The target was a zinc finger CHC2-type domain-containing protein from Bacteroidota.

Target sequence: MPENLNLVEIASKHVLLQQSRKALKARCPFHKDDTTSLMITPQNNFFKCFGCGAEGGPIEFLMRIENKSRTEIVNGLAKQGFPL

Starting minibinder: MDEELKRLLREMKRELRELAKKIKDEKSLDEVAAEVERQFDEVFRKYKEAKRRKDFRKIRVYKRMLKIYDKLMHALFEYTPEETIRKFKIILN

Structure prediction before any mutation:
């Protein structure tokens, strides 16, 4: 498992992260979001959108942003040299 | 009925006002955040079911409830315990 993936680093390449006291927030890239419904808790390496319900860790984020299966994401990471 | 669904919204707000009274420190703030998130998940499940059934009256009410939860989660992540209590009062007015 690519346990060393950092969700904040990954998400920052796709969305503008805004700092809040306990989380990072952004306009959700997975639905038409007029506000900042995407929340990332860096300490948990986890995201949740309170607009569309999307949630998960780095793999789940990559699956949604690239529109790929878990297998495709994991295989792609292995080709890039990330440990599985 | 619209009135029954409006009652659901009022009862949700009343319950959330009571929950806000439990916010005293960082620990209770986190506990309230977990409970609000749990309630969001439950209502989101009901919202998805209402969409599947094309029950537009329930869709409208649940969508309003989810928007309230979204605002509350923003407050819970952004503010200190005392500030969050004040934000709950505004949001749940």
């Amino acid at each position: 498992m690519p346990e060393n993936l950092n969700l904040v680093e990954i998400a920052s390449k796709h969305v503008l992260l805004q700092q809040s006291r306990k989380a990072l927030k952004a306009r959700c890239p997975f639905h038409k979001d007029d506000t900042t419904s995407l929340m990332i808790t860096p300490q948990n390496n986890f995201f949740k959108c309170f607009g569309c319900g999307a949630e998960g860790g780095p793999i789940e984020f990559l699956m949604r942003i690239e529109n790929k299966s878990r297998t495709e994401i994991v295989n792609g990471l292995a080709k890039q040299g990330f440990p599985l | 009925m619209d009135e029954e669904l409006k009652r659901l919204l009022r009862e949700m707000k009343r319950e959330l006002r009571e929950l806000a009274k439990k916010i005293k420190d960082e620990k209770s703030l986190d506990e309230v955040a977990a409970e609000v998130e749990r309630q969001f998940d439950e209502v989101f499940r009901k919202y998805k079911e209402a969409k599947r059934r094309k029950d537009f009256r329930k869709i409208r009410v649940y969508k309003r409830m989810l928007k309230i939860y979204d605002k509350l989660m923003h407050a819970l992540f952004e503010y200190t315990p005392e500030e969050t209590i004040r934000k709950f009062k505004i949001i749940l007015n």

All structures, and the effects of all mutations, were computed rather than measured.

## Mutant 1: positions 73 and 78

M73→N + E78→Y altered the binder's third helix, where M73 had rested against target F50 and E78 against target S20. The mutant ranked far worse than the starting design, which remained the template. No reliable binding pose emerged. Exchanging a flexible, nonpolar methionine for a short amide may have left F50 poorly covered, although the tyrosine could also have been responsible.

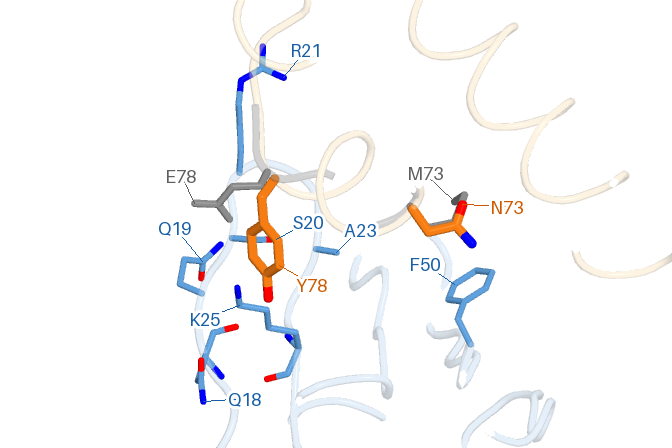
M73→N + E78→Y overlaid on the template's pose near target S20 and F50, with old side chains gray, new ones orange and target residues blue. Only one of the repeated predictions is pictured each time, with dashes for its possible hydrogen bonds; the discussion ignores those that don't recur across predictions.

## Mutant 2: positions 40 and 76

In the template, F40 of the second helix lay against target K48 and F50, while L76 of the third only grazed target K22. With F40→Y + L76→D, the design came out far behind in the prediction and was dropped. The binder could not be placed with confidence. Both mutations added polarity, so the cost of burying a hydroxyl or a carboxylate was a plausible cause.

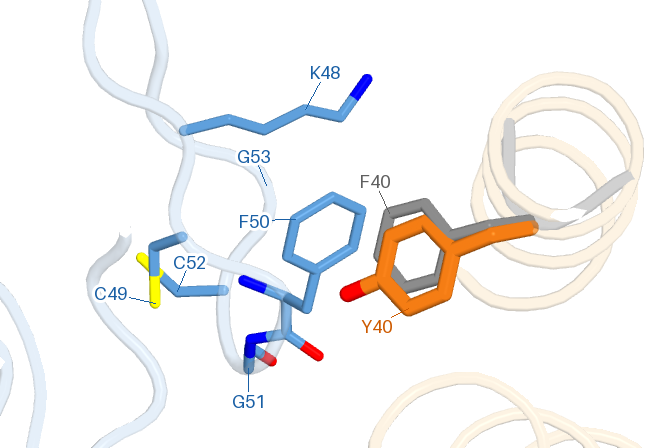
F40→Y superimposed on the template's pose, beside target K48 and F50.

## Mutant 3: positions 70 and 73

D70→Y + M73→Y replaced two third-helix residues that touched target F50, with D70 also hydrogen bonding to target S37. The modelled interaction became much weaker, and the template was retained.

Y70 bonded to the backbone of target T36 and still met F50, and Y73 covered target M39 and F50. However, binder H74 gave up its bond to the T36 backbone and engaged target K25. Binder E37 lost contact with F50, and binder F77 lost its backbone bond to target R21. Two large rings on adjacent turns probably crowded the interface.

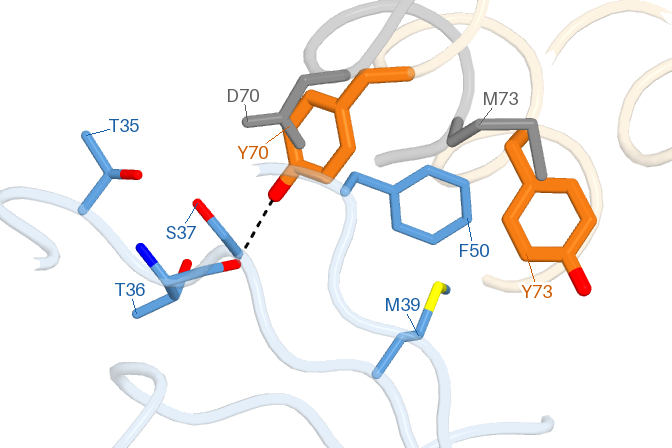
D70→Y + M73→Y with target T36, S37, M39 and F50.

## Mutant 4: positions 29 and 41

The second helix received L29→F + D41→N. L29 had leaned on target K22, and D41 had formed a salt bridge with target K48. This pair ranked far worse and was discarded, yielding no dependable pose. A neutral amide cannot supply the charge that paired with K48, and phenylalanine may have been too bulky at 29, but the two effects could not be separated.

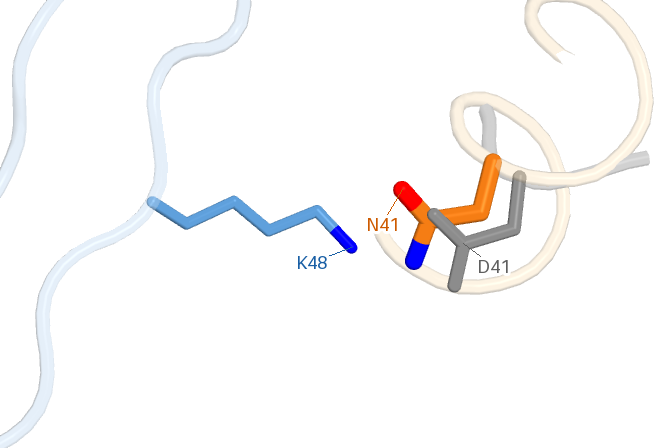
D41→N placed on the template's pose, next to target K48.

## Mutant 5: position 76

L76→Y changed the third-helix leucine that had made only glancing contact with target K22. The modelled interaction grew stronger, and this mutant became the template.

Y76 packed against K22, probably because a broad ring could reach the lysine's aliphatic stem better than leucine had. Its neighbours also gained contacts: binder H74 touched target S37, while binder F77 reached target F50 and hydrogen bonded through its backbone to target S20. As the only mutation, the tyrosine could be credited with the gain.

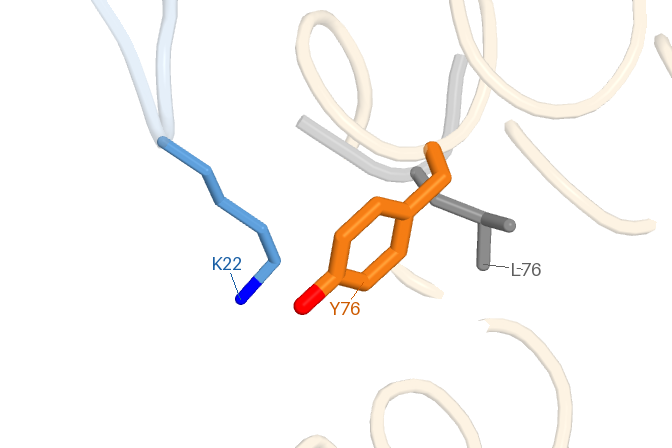
L76→Y beside target K22.

## Mutant 6: positions 70 and 74

Before D70→Y + H74→L, binder D70 sat against target F50, and H74, one turn along the third helix, bonded to the backbone of target T36 and touched target S37 and M39. The prediction put the mutant far behind, leaving the template unchanged.

Y70 again met F50 and the T36 backbone, but L74 merely brushed target K25, and binder T80 lost contact with target R21. Leucine cannot reproduce histidine's side-chain hydrogen bond. Still, Y70 had now appeared in two poor mutants, so its bulk was also suspect.

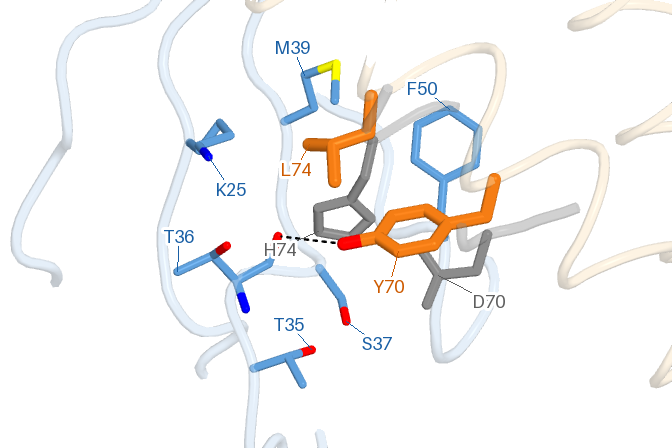
D70→Y + H74→L with target K25, T36, S37, M39 and F50.

## Mutant 7: positions 77 and 78

F77→Q + E78→R altered the end of the third helix. F77 had packed against target K22, A23, M39 and F50, with its backbone bonded to the target's S20–K22 loop, and E78 by then formed a salt bridge with target K25. The design ranked far worse and was set aside. No trustworthy pose was found. Glutamine probably suited the largely nonpolar site poorly, and arginine would have placed a positive charge near K25.

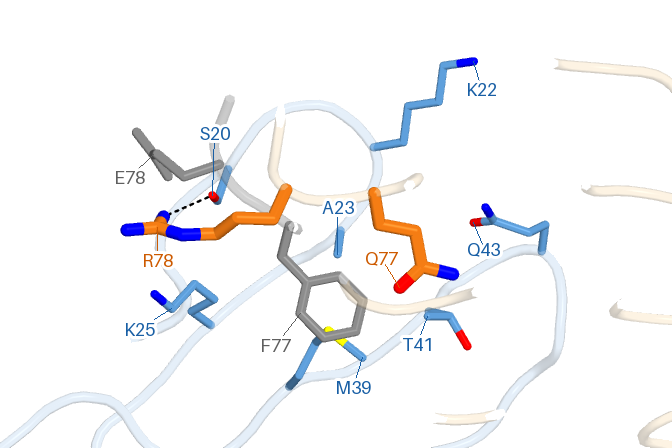
F77→Q + E78→R among target S20, K22, A23, K25 and M39.

## Mutant 8: positions 26 and 76

E26→Q + Y76→Q affected the second-helix glutamate that paired with target R21 and K22, and the tyrosine that lay against K22. The mutant came out far behind in the prediction and was not kept. Its pose was too uncertain for contacts to be assigned. Removing a complementary charge and a packing surface together may have left that target loop with too little support.

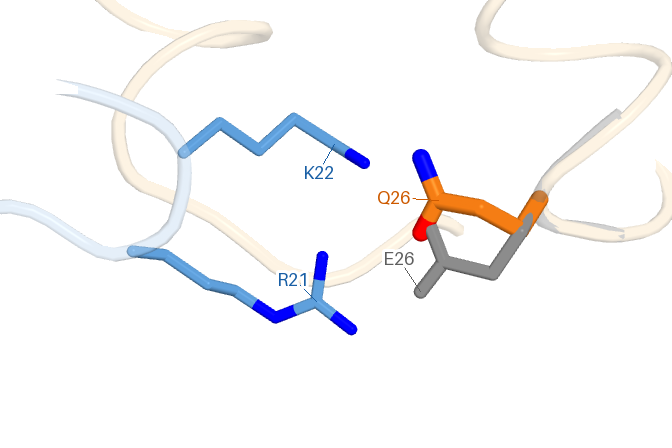
E26→Q mapped onto the template's pose, near target R21 and K22.

## Mutant 9: position 39

Q39→M replaced a second-helix residue of the binder that had no persistent contact with the target. The ranking was essentially unchanged, so the template stood. The methionine likewise stayed clear of the target, which probably explained the indifference. Binder H74 gained a hydrogen bond to target T36, without evident benefit.

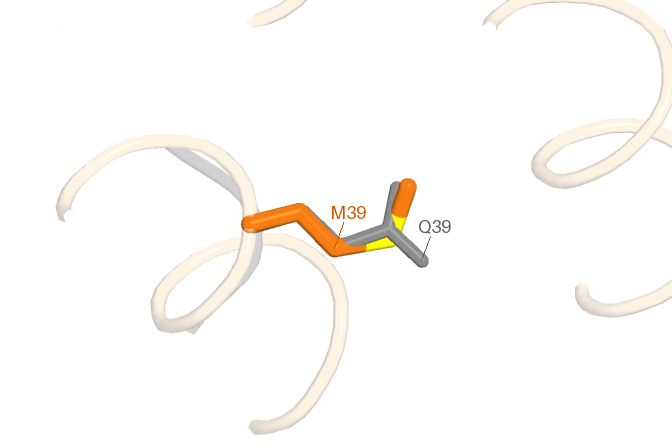
Binder Q39→M, with no target residue close enough to be drawn.

## Mutant 10: positions 40 and 44

F40→M + F44→T removed two aromatic rings from the second helix. F40 had covered target K48 and F50, and F44 had covered target C52 and G53. The modelled interaction weakened sharply, and the mutations were rejected. No convincing pose remained. The pair probably stripped too much nonpolar surface from this patch, and threonine, being short and β-branched, is also less suited to a helix.

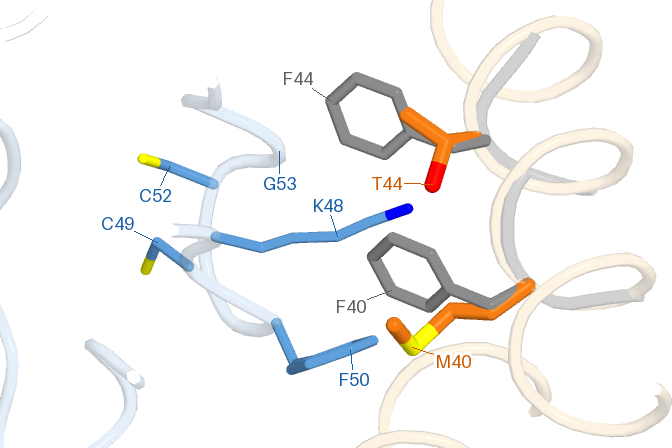
F40→M + F44→T overlaid on the template's pose, with target K48, F50, C52 and G53.

## Mutant 11: positions 44 and 78

F44→M + E78→D changed the ring lying on target C52 and G53 and the glutamate paired with target K25. The mutant ranked better and replaced the template.

M44 kept the contact with C52, and D78 kept the salt bridge. Each preserved the character of its predecessor, one nonpolar and the other acidic, which suggested that position 44 did not need a ring. No new contact explained the improvement, and neither mutation could be credited alone.

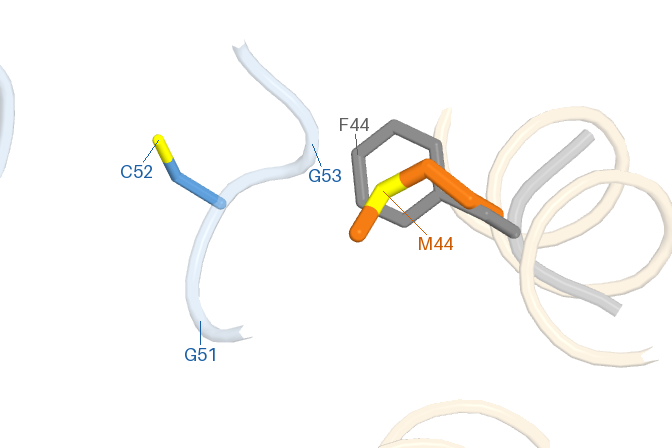
F44→M beside target G51, C52 and G53.

## Mutant 12: positions 26 and 77

E26→Y + F77→Y introduced tyrosines in place of the glutamate bridging target R21 and K22 and the phenylalanine nestled among target K22, A23, M39 and F50. The design came out behind in the prediction, and the template was kept.

Y26 made no lasting target contact, and Y77 retained its predecessor's contacts except F50. Binder Y76 gained a backbone bond to K22, but binder D30 lost its salt bridge to that lysine and binder Y79 its backbone bond to R21. The added hydroxyl may have fitted poorly at 77, although the lost charge pairs could have contributed.

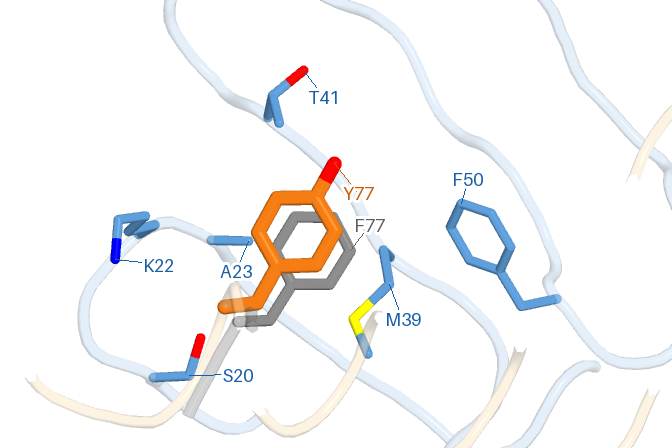
F77→Y with target K22, A23, M39 and F50.

## Mutant 13: position 37

Binder E37, in the second helix, packed against target K48 and F50 and formed a salt bridge with K48. E37→P made the modelled interaction weaker and was not carried forward.

Proline preserved the packing but not the salt bridge. Further away, binder E26 and D30 lost their salt bridges to the target's R21–K22 loop, despite small gains at binder Y76 and F77. Because proline lacks a backbone amide hydrogen, it may have distorted the helix as well as removing a useful charge.

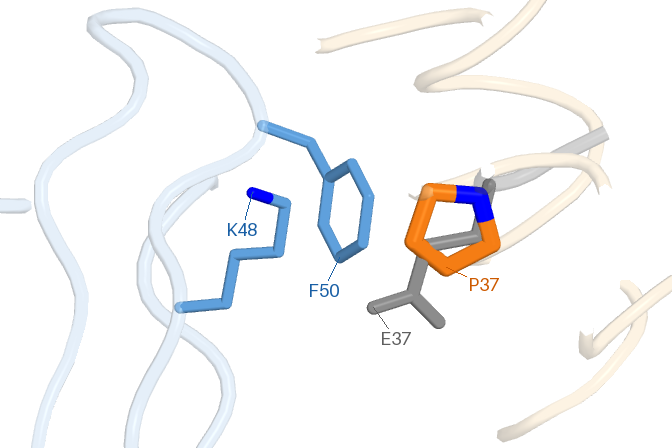
E37→P against target K48 and F50.

## Mutant 14: position 80

T80→G removed a side chain that touched target R21 from the loop following the third helix. The mutant ranked level with the template, which stayed in place. G80 only skimmed R21 and K22. Binder Y76 and Y79 gained backbone bonds to target K22, while binder E26 and D30 lost their salt bridges to it. These changes may have cancelled, or the contacts may simply have mattered little.

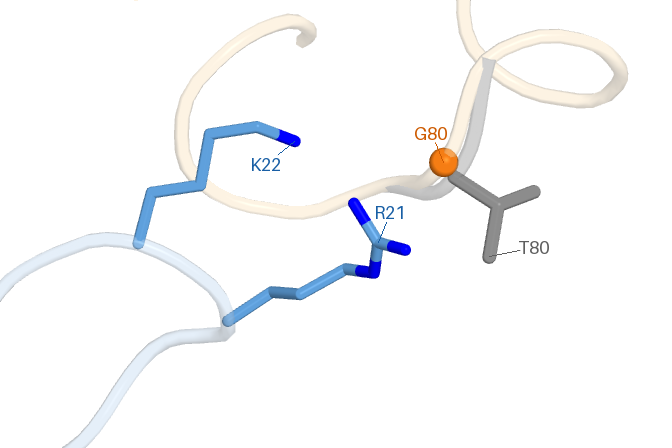
T80→G near target R21 and K22.

## Mutant 15: positions 70 and 77

D70→N + F77→I changed two third-helix residues. D70 had rested on target F50, and F77 on target K22, A23, M39 and F50. The pair came out ahead in the prediction and became the template.

N70 still touched F50, and hydrogen bonded to its backbone and to target S37. Unlike a carboxylate, an amide can donate as well as accept hydrogen bonds, without adding much bulk. I77 kept the backbone bonds to the S20–K22 loop and exchanged the F50 contact for packing against target S20 and K25. Binder M73 extended onto target M39, while binder H74 and T80 lost contacts with target S37 and R21, respectively. Either mutation, or both, could have produced the gain.

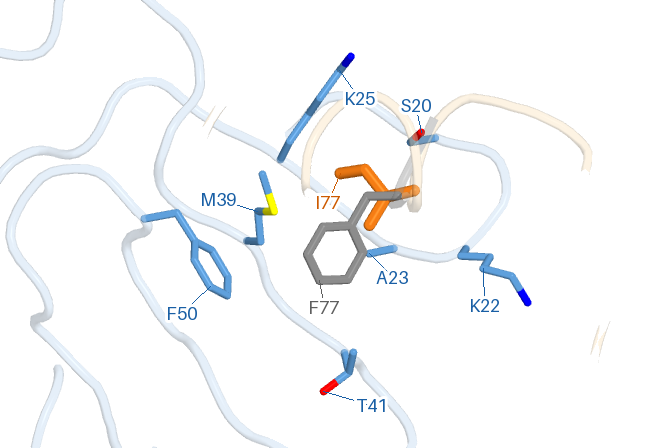
F77→I with target S20, K22, A23, K25 and M39.

## Mutant 16: position 66

L66→V shortened a third-helix residue that lay just within reach of target F50. The modelled interaction was about as strong as before, and the template was not replaced. V66 packed against target G51, and the binder's own K48 bonded to the backbone of target C52. These contacts were probably too peripheral to matter.

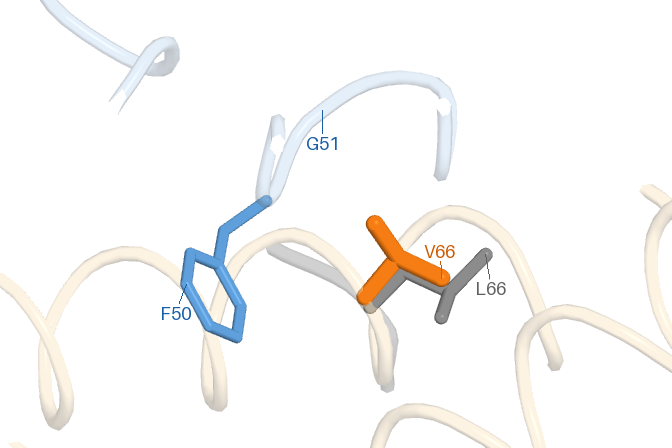
L66→V beside target F50 and G51.

## Mutant 17: positions 26 and 76

E26→Y + Y76→I replaced the glutamate paired with target R21 and K22 and the ring packed against K22. The prediction placed the mutant about even with the template, which was retained.

Y26 lay against R21, and I76 bonded to it through its backbone. The new contacts may have compensated for the old ones. In this template, therefore, neither the charge at 26 nor the ring at 76 appeared indispensable.

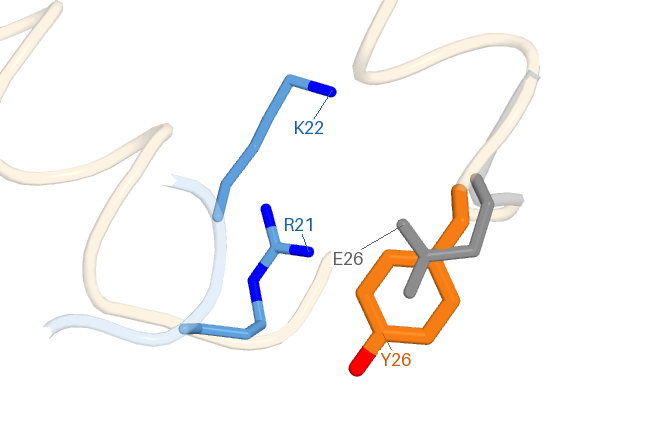
E26→Y with target R21 and K22.

## The final design and the target's preferences

The best design was mutant 15, which carried F44→M + D70→N + L76→Y + F77→I + E78→D. It ranked far better than the starting design, and its interface was predicted with confidence.

Final sequence: MDEELKRLLREMKRELRELAKKIKDEKSLDEVAAEVERQFDEVMRKYKEAKRRKDFRKIRVYKRMLKIYNKLMHAYIDYTPEETIRKFKIILN

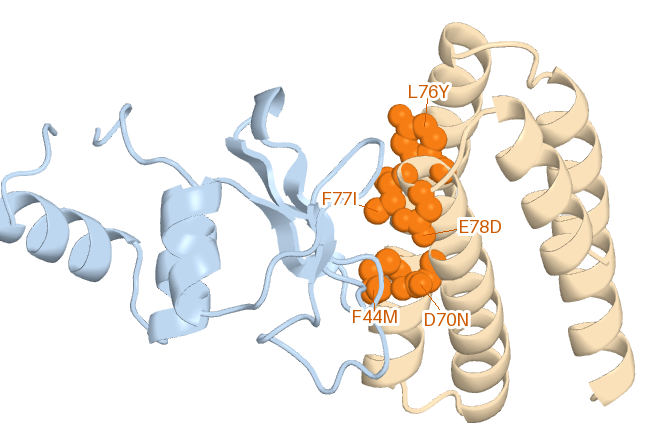
The final complex, with the target pale blue, the binder pale orange and side chains that differ from the start shown as orange spheres.

The predictions favored nonpolar cover for the target's M39 and K48–G53 region, supplied by binder F40, M73 and a long nonpolar residue at 44. Along the target's T36, S37 and F50, they favored modestly sized hydrogen-bonding partners, N70 and H74. At the target's S20–K25 stretch, the preferred design used a hydrophobic residue at 77, with backbone bonds to the loop, and tyrosine at 76, although isoleucine was tolerated there alongside Y26. Acidic residues matched the target's lysines, with binder E37 and D41 facing K48 and D78 facing K25. The charge at binder 26 was more negotiable, and positions 39, 66 and 80 tolerated the changes tried.

The predictions disfavored proline at 37 and designs with tyrosine at 70, arginine or tyrosine at 78, or more polar replacements at 40, 44, 73 and 77. Aspartate and glutamine at 76 also appeared only in poorly ranked designs. Apart from the proline, these warnings came from paired mutations and so applied less certainly to any single residue.